Client: How does a binder grip an exposed strand edge where hydrophobic side chains lie among charged ones? My target is a ferrous iron transporter FeoA-like domain-containing protein from Alphaproteobacteria.

Target sequence: MTLDQLPLGTLARIDSVDWPALVPEEAQRLRALGLDEGAHIRLAYRGVFLARDPLAVEIGRMTVALRRVHARAMHVTPVGDDIADQSLTDVRV

Starting minibinder: SEEETEREARRLVRKMGGRAQLVRDPNEPPMLVVEREELPEEEERRMKRLFRRMMPLMGRLWEAWDERKAAQ

Backbone model:
């Protein structure tokens, strides 16, 4: 599956990244942050308000906000066996 | 406006105490990176709230960047 399809809060491993599909400078930055094959990540946020709503992943000691097009380029395999995911929408209080 | 959005985003980054970086480069879309550290529960909750506030702002900054790209 691609990263944009990963359930919220799910730990996964990056299996491959379609680097040619990304803006080269952005790909370099993502690699420098450790978003590369073999990395373990967790989906921390999925936005629901805008057509280009962000995703956020936790990797190591960082949380990185990603565009959905970047997430589609990242192929991941869930590491946990969690079946259920309750989507949390943005709650304005 | 984009100016108001960027001002608010920079304010929130400052409140994150140097743990956050808003990357602004004319040749790539804006990017937000936040370092996670083990913090007391109360402080971690505060950082999560600040991060959640950044997310809609990032979407608006990306939209503005895309509009400029389309105008080129």
């Amino acid at each position: 599956m691609t990263l944009d399809q990963l359930p919220l809060g799910t730990l996964a491993r990056i299996d491959s990244v379609d680097w040619p599909a990304l803006v080269p400078e952005e790909a370099q930055r993502l690699r420098a942050l450790g978003l590369d094959e073999g990395a373990h990540i967790r989906l921390a946020y999925r936005g629901v308000f805008l057509a280009r709503d962000p995703l956020a992943v936790e990797i190591g000691r960082m949380t990185v906000a990603l565009r959905r097009v970047h997430a589609r380029a990242m192929h991941v395999t869930p590491v946990g066996d969690d079946i259920a995911d309750q989507s949390l929408t943005d709650v304005r209080v | 406006s984009e100016e108001e959005t960027e001002r608010e985003a920079r304010r929130l980054v400052r409140k994150m105490g140097g743990r956050a970086q808003l990357v602004r480069d004319p040749n790539e879309p804006p990017m937000l990176v936040v370092e996670r550290e083990e913090l007391p529960e109360e402080e971690e909750r505060r950082m999560k709230r600040l991060f959640r506030r950044m997310m809609p702002l990032m979407g608006r900054l990306w939209e503005a960047w895309d509009e400029r790209k389309a105008a080129q």

Consultant: It has to satisfy backbone hydrogen bonds and cover nonpolar surface while leaving charges paired or in water. The starting binder lays its second strand along target residues Arg61 to Ala65, with its second helix alongside. All structures and outcomes here are computed predictions, with no binding measurements behind them. Each step is compared with the reference, the best design so far.

Client: What does Arg36Glu do, in the loop after the binder's second strand?

Consultant: Predicted affinity is about unchanged, so the reference stays. Arginine forms a salt bridge with target Glu58 and lies against Arg61, Met62 and Thr63. Glutamate keeps only the backbone hydrogen bond to Arg61, suggesting that those side-chain contacts bring little net benefit.

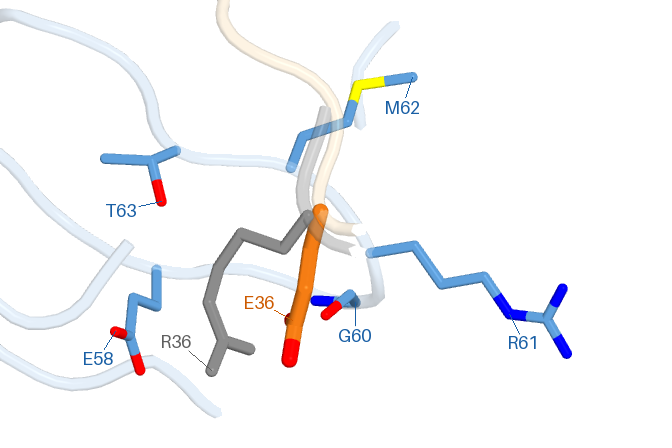
Arg36Glu, with the old side chain gray, the new one orange, and target residues including Glu58 and Arg61 blue. Throughout, dashed lines are the polar contacts of just the one model drawn; the text follows the consensus of the predictions, so the two can differ.

Client: And Asp66Asn, in the second helix?

Consultant: Predicted affinity decreases, and aspartate stays. Its salt bridge with target Arg67 becomes a hydrogen bond from a neutral amide. The two side chains are similar in size, so the lost charge is the likely cause.

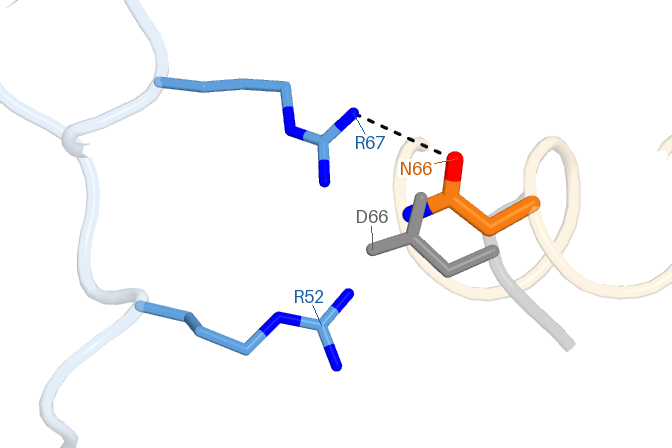
Asp66Asn beside target Arg52 and Arg67.

Client: What about Asn27Asp, in the loop between the binder's strands?

Consultant: It leaves predicted affinity much the same and is not kept. Either residue only grazes target Val23 and Glu25, so the added charge probably has little to act on.

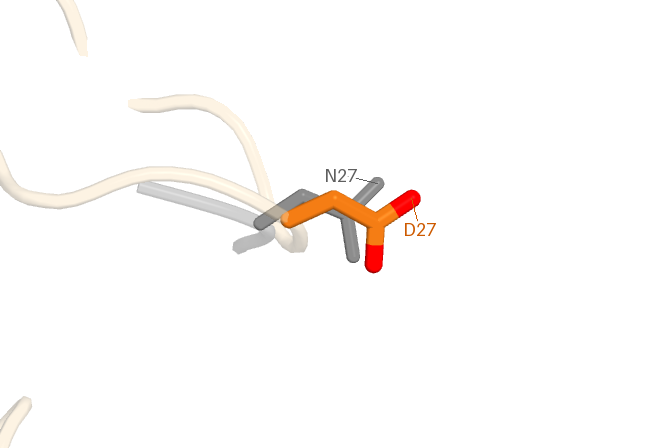
Asn27Asp, with no target residue near enough to draw.

Client: Suppose Val23Trp in the first strand comes with Arg36Tyr and, in the second helix, Trp62Gln.

Consultant: Together they decrease predicted affinity, and none is kept. Binder Trp23 meets target Arg29 as valine does, while Tyr36 retains only target Thr63. Binder Trp62 covers target Pro54, Ala65, Leu66 and Arg67, whereas glutamine reaches only Arg67. New contacts from binder Glu37 to target Arg61 and binder Glu63 to target Arg52 apparently fail to compensate. Losing the broad ring at 62 may matter, but this step cannot isolate it.

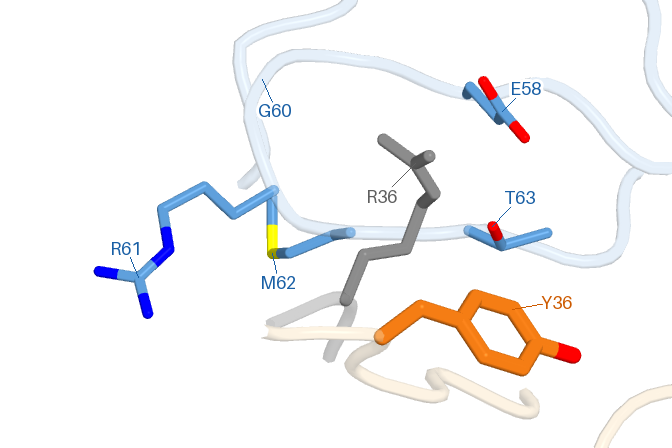
Arg36Tyr near target Glu58, Arg61 and Thr63.

Client: How does Asn27Tyr fare?

Consultant: Predicted affinity holds roughly steady, so asparagine remains. Tyrosine rests against target Glu25, which asparagine only brushes, but an added contact need not be a useful one.

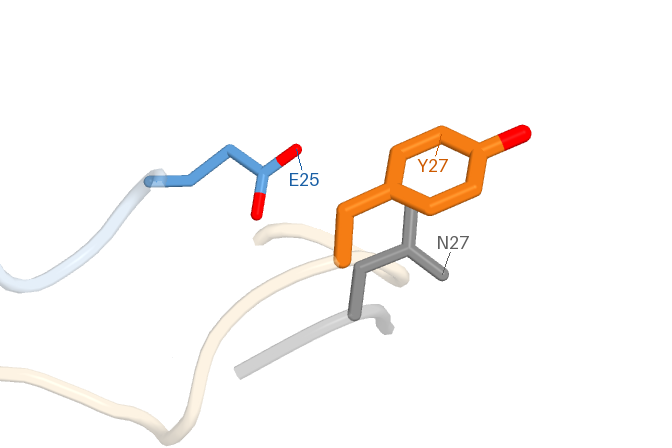
Asn27Tyr beside target Glu25.

Client: And next door in that loop, Glu28Leu?

Consultant: Predicted affinity increases, making this the reference. Glutamate touches target Glu25 and forms a salt bridge with Arg29; leucine nestles against Glu25, Glu26 and Arg29. Charged side chains have hydrocarbon stems, and leucine plausibly covers these while removing a negative charge near the target's glutamates.

The surroundings shift too. Binder Pro29 gains a backbone hydrogen bond to target Arg29, and binder Met31 trades target Leu30 for Leu33. Binder Val23 and Val33 lose touch with target Arg29 and Leu33, respectively.

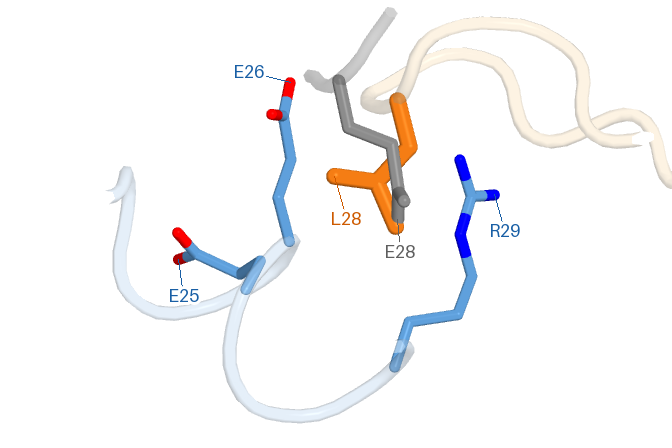
Glu28Leu among target Glu25, Glu26 and Arg29.

Client: What follows from Val33Ile, in the second strand?

Consultant: An increase in predicted affinity, so Ile33 joins the reference. Both residues lean on target Met62, and both have the branched shape that suits strands. The extra carbon may fill space better, though the contacts show no clear difference.

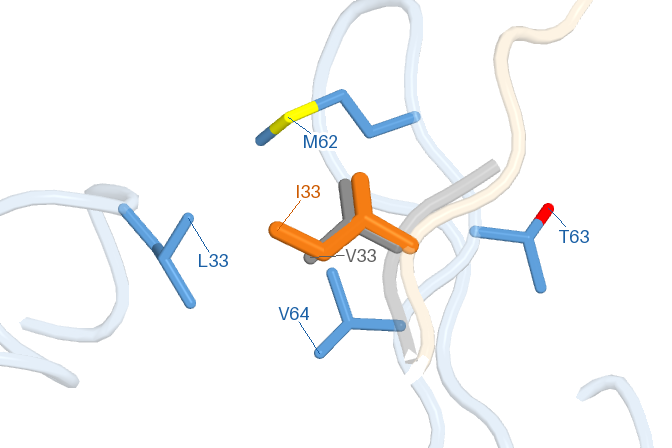
Val33Ile with target Leu33, Met62 and Val64.

Client: Does Glu38Pro, in the loop beyond, change anything?

Consultant: Predicted affinity hardly moves, and the reference stands. Neither residue makes lasting contact with the target, and the loop seems to tolerate proline's restricted backbone.

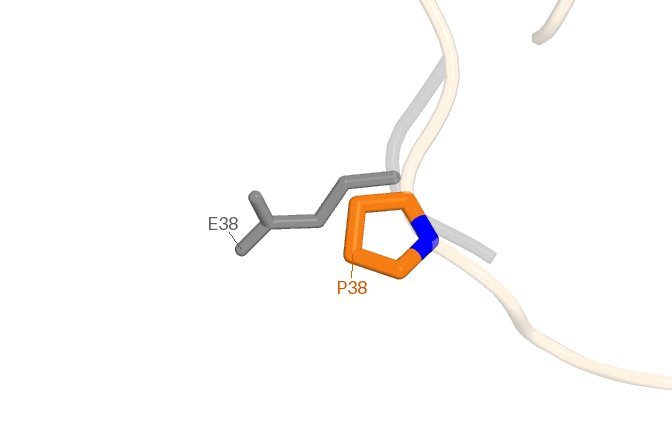
Glu38Pro, with no target residue close enough to show.

Client: What about Glu35Asp, in the second strand?

Consultant: This replacement decreases predicted affinity and is dropped. Both acids merely skim target Arg61, and binder Arg36 gains contact with target Thr63, so the contacts do not explain the loss. Aspartate's poorer fit to strand geometry is one possibility.

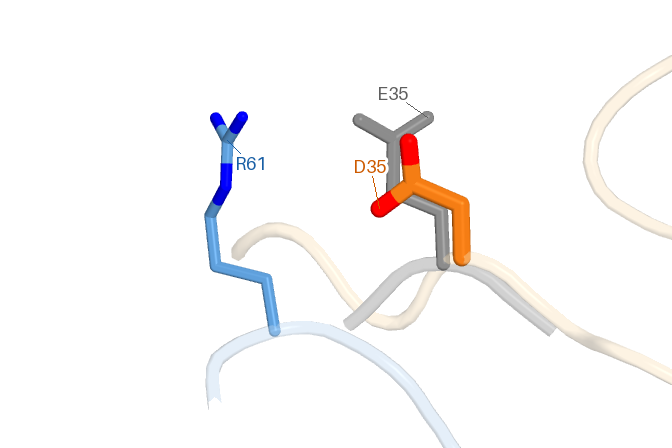
Glu35Asp near target Arg61.

Client: And Met55Asn, in the second helix?

Consultant: Predicted affinity decreases sharply, so methionine stays. It lies across target Tyr45, Pro54 and Ala65, while the shorter asparagine misses Ala65. A polar amide probably pays heavily for shedding water on this nonpolar patch. Binder Phe51 picks up target Ala65, but binder Arg60 also approaches target Arg52, possibly adding repulsion.

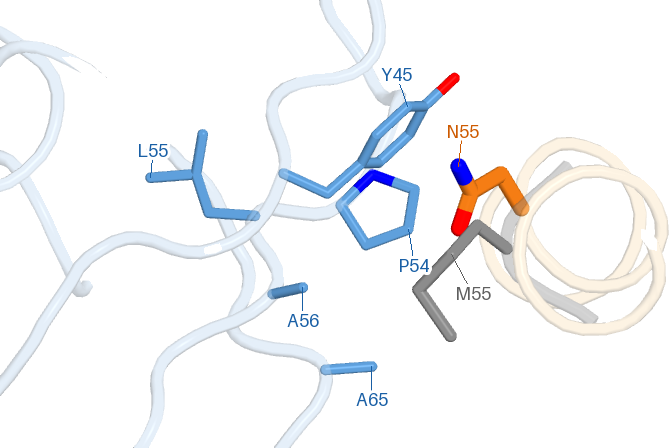
Met55Asn with target Tyr45, Pro54 and Ala65.

Client: What happens with Leu28Asn, Val34Tyr and Asp66Ile together?

Consultant: There is a large decrease in predicted affinity, and the reference is retained. Binder Asn28 keeps target Glu25 but loses Glu26 and Arg29, and Ile66 cannot form the salt bridge to target Arg67. In the binder's strand, Tyr34 preserves the backbone bond to target Thr63 and adds side-chain contact there, while Ile33 loses target Met62. The earlier Asp66Asn result makes the missing charge a suspect, but each replacement's share is unknown.

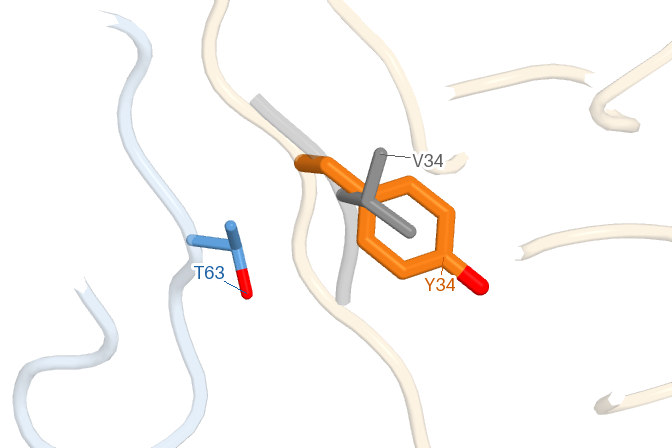
Val34Tyr beside target Thr63.

Client: How about Met31Leu, early in the second strand?

Consultant: Predicted affinity increases, and Leu31 is carried forward. It keeps methionine's contacts with target Arg29 and Leu33 but gives up Val64, so added contact is not the explanation. Perhaps the less flexible leucine loses less freedom on binding.

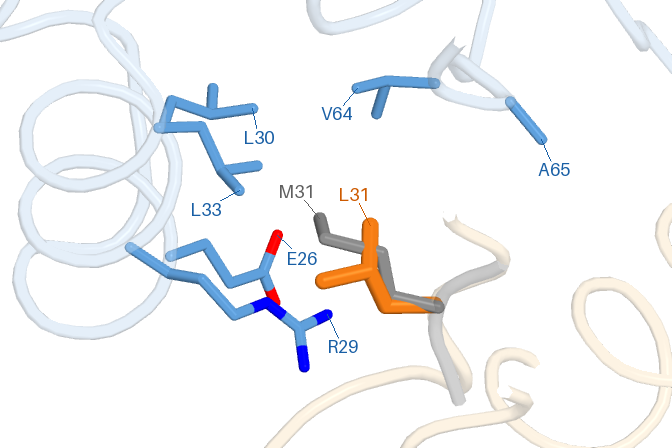
Met31Leu among target Arg29, Leu33 and Val64.

Client: And Lys15Glu in the first helix, with Glu35Leu in the second strand and Trp65Tyr in the second helix?

Consultant: The combination increases predicted affinity, and all three enter the reference. Binder position 15 has no persistent target contact either way. Leu35 brushes target Met62 as well as Arg61, and Tyr65, like tryptophan, only skirts target Glu26 and Arg67. Binder Pro29 gains contact with target Arg67. The effect may be indirect, and no single replacement can take the credit.

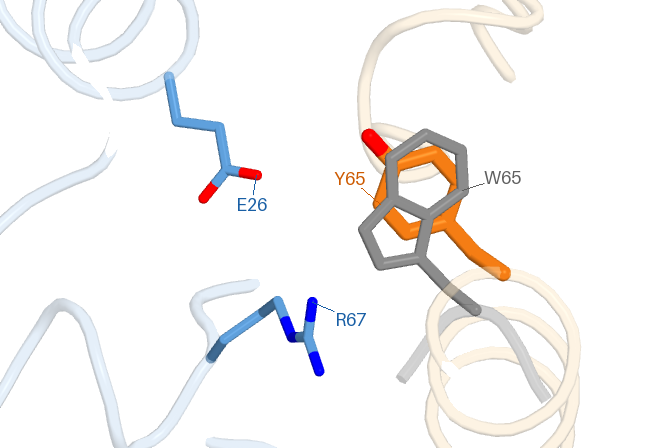
Trp65Tyr near target Glu26 and Arg67.

Client: What does Arg36Asn do?

Consultant: Predicted affinity stays about level, so arginine remains. Asparagine loses the salt bridge to target Glu58 and a hydrogen bond to the Gly60 backbone, but bonds to Thr63 and the Met62 backbone. Binder Phe51 also gains target Tyr45. As with Arg36Glu, the backbone bond to target Arg61 survives, and it may matter more than the side chain's charge.

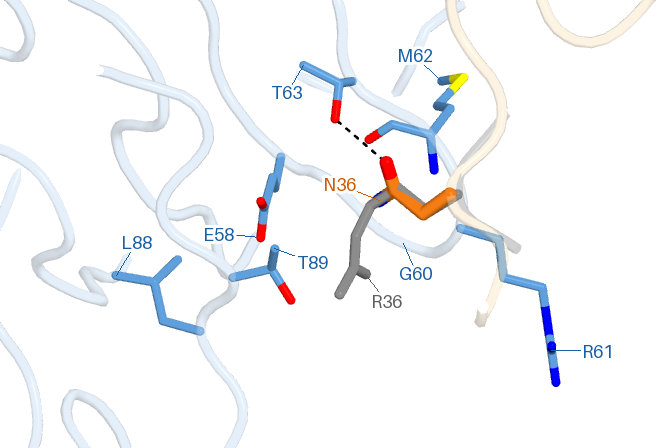
Arg36Asn with target Glu58, Arg61, Met62 and Thr63.

Client: Suppose Leu31Met, Trp62His and Glu63Ala come in one step.

Consultant: Predicted affinity decreases, and the set is discarded. Binder Met31 regains target Val64, though it reverses a favorable replacement. The smaller His62 keeps target Pro54 and Arg67 but loses Ala65 and Leu66. Its helix neighbor at 63 scarcely reaches target Arg52 either way. Positions 31 and 62 could both contribute.

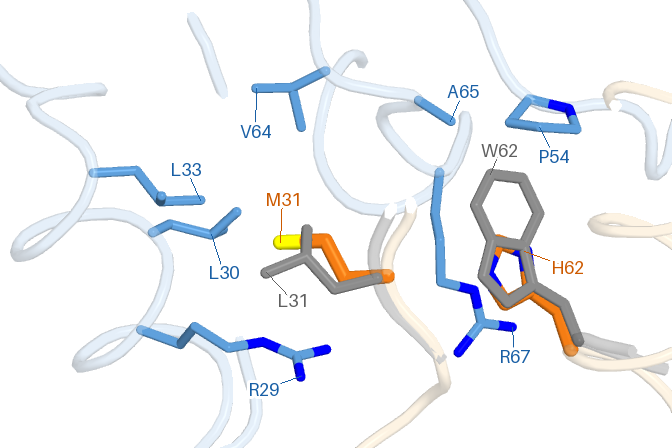
Leu31Met and Trp62His with target Arg29, Leu33, Pro54, Ala65 and Arg67.

Client: What of Leu28Phe and Leu35Arg, with Lys48Ala in the second helix?

Consultant: They decrease predicted affinity greatly, and none is adopted. Binder Phe28 keeps target Glu26 and Arg29 but leaves Glu25 for Leu30 and His70. Binder Pro29 loses its backbone bond to target Arg29, which now pairs with binder Asp25, and binder Asn27 meets target Glu25. Binder Arg35 remains marginal to target Arg61 and Met62, and Ala48 just grazes target Val93. The bulky ring may displace the loop, but the other replacements cannot be cleared.

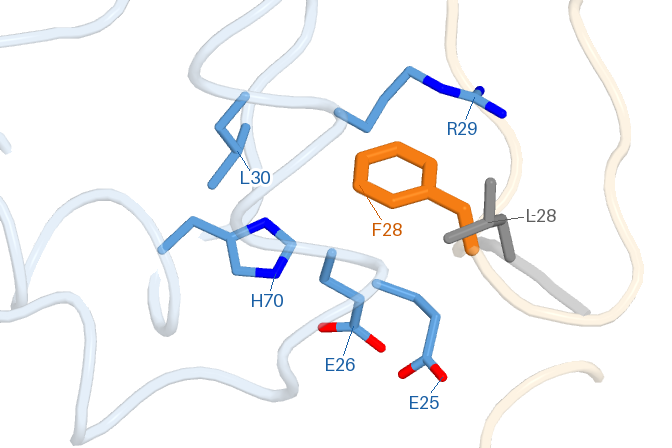
Leu28Phe among target Glu25, Glu26, Arg29, Leu30 and His70.

Client: And Leu28Lys alone?

Consultant: Predicted affinity decreases, so leucine stays. Lysine touches target Arg29 but loses Glu25 and Glu26, despite their opposite charge. Elsewhere, binder Glu63 gains target Arg52, and binder Arg52 loses target Tyr45. Both glutamate and lysine trail leucine here, suggesting that nonpolar fit counts for more than either charge.

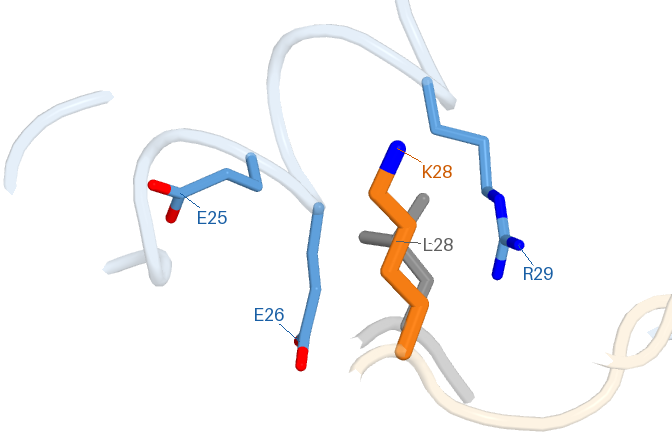
Leu28Lys beside target Glu25, Glu26 and Arg29.

Client: Which design is best overall?

Consultant: The one carrying Lys15Glu, Glu28Leu, Met31Leu, Val33Ile, Glu35Leu and Trp65Tyr. Its predicted affinity increases greatly over the start, and its interface is modelled with confidence.

Final sequence: SEEETEREARRLVREMGGRAQLVRDPNLPPLLIVLREELPEEEERRMKRLFRRMMPLMGRLWEAYDERKAAQ

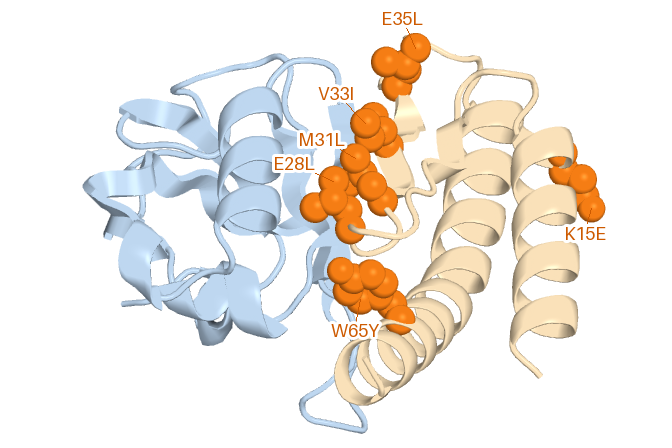
The final complex, with the target pale blue, the binder pale orange and side chains that differ from the start as orange spheres.

Client: So what does this target want from a binder?

Consultant: The predictions favor a paired strand flanked by hydrophobic side chains. The backbones of binder Leu32, Val34 and Arg36 bond to target Ala65, Thr63 and Arg61, respectively. Leucines at binder positions 28 and 31 suit the target's helical surface from Glu25 to Leu33, and isoleucine at 33 suits target Met62.

On the binder's second helix, the favored design has Phe51 over target Ala56 and Thr63, long nonpolar Met55 and broad aromatic Trp62 around target Pro54 and Ala65, and negatively charged Asp66 facing target Arg67. Support for Trp62 comes only from combined steps, and Phe51 is never varied.

Binder positions 27 and 38 appear tolerant, and 36 accepts glutamate or asparagine. The predictions argue against a charge at 28, aspartate at 35, a short polar residue at 55 and a neutral one at 66, and less certainly against a bulky ring at 28 or a smaller side chain at 62.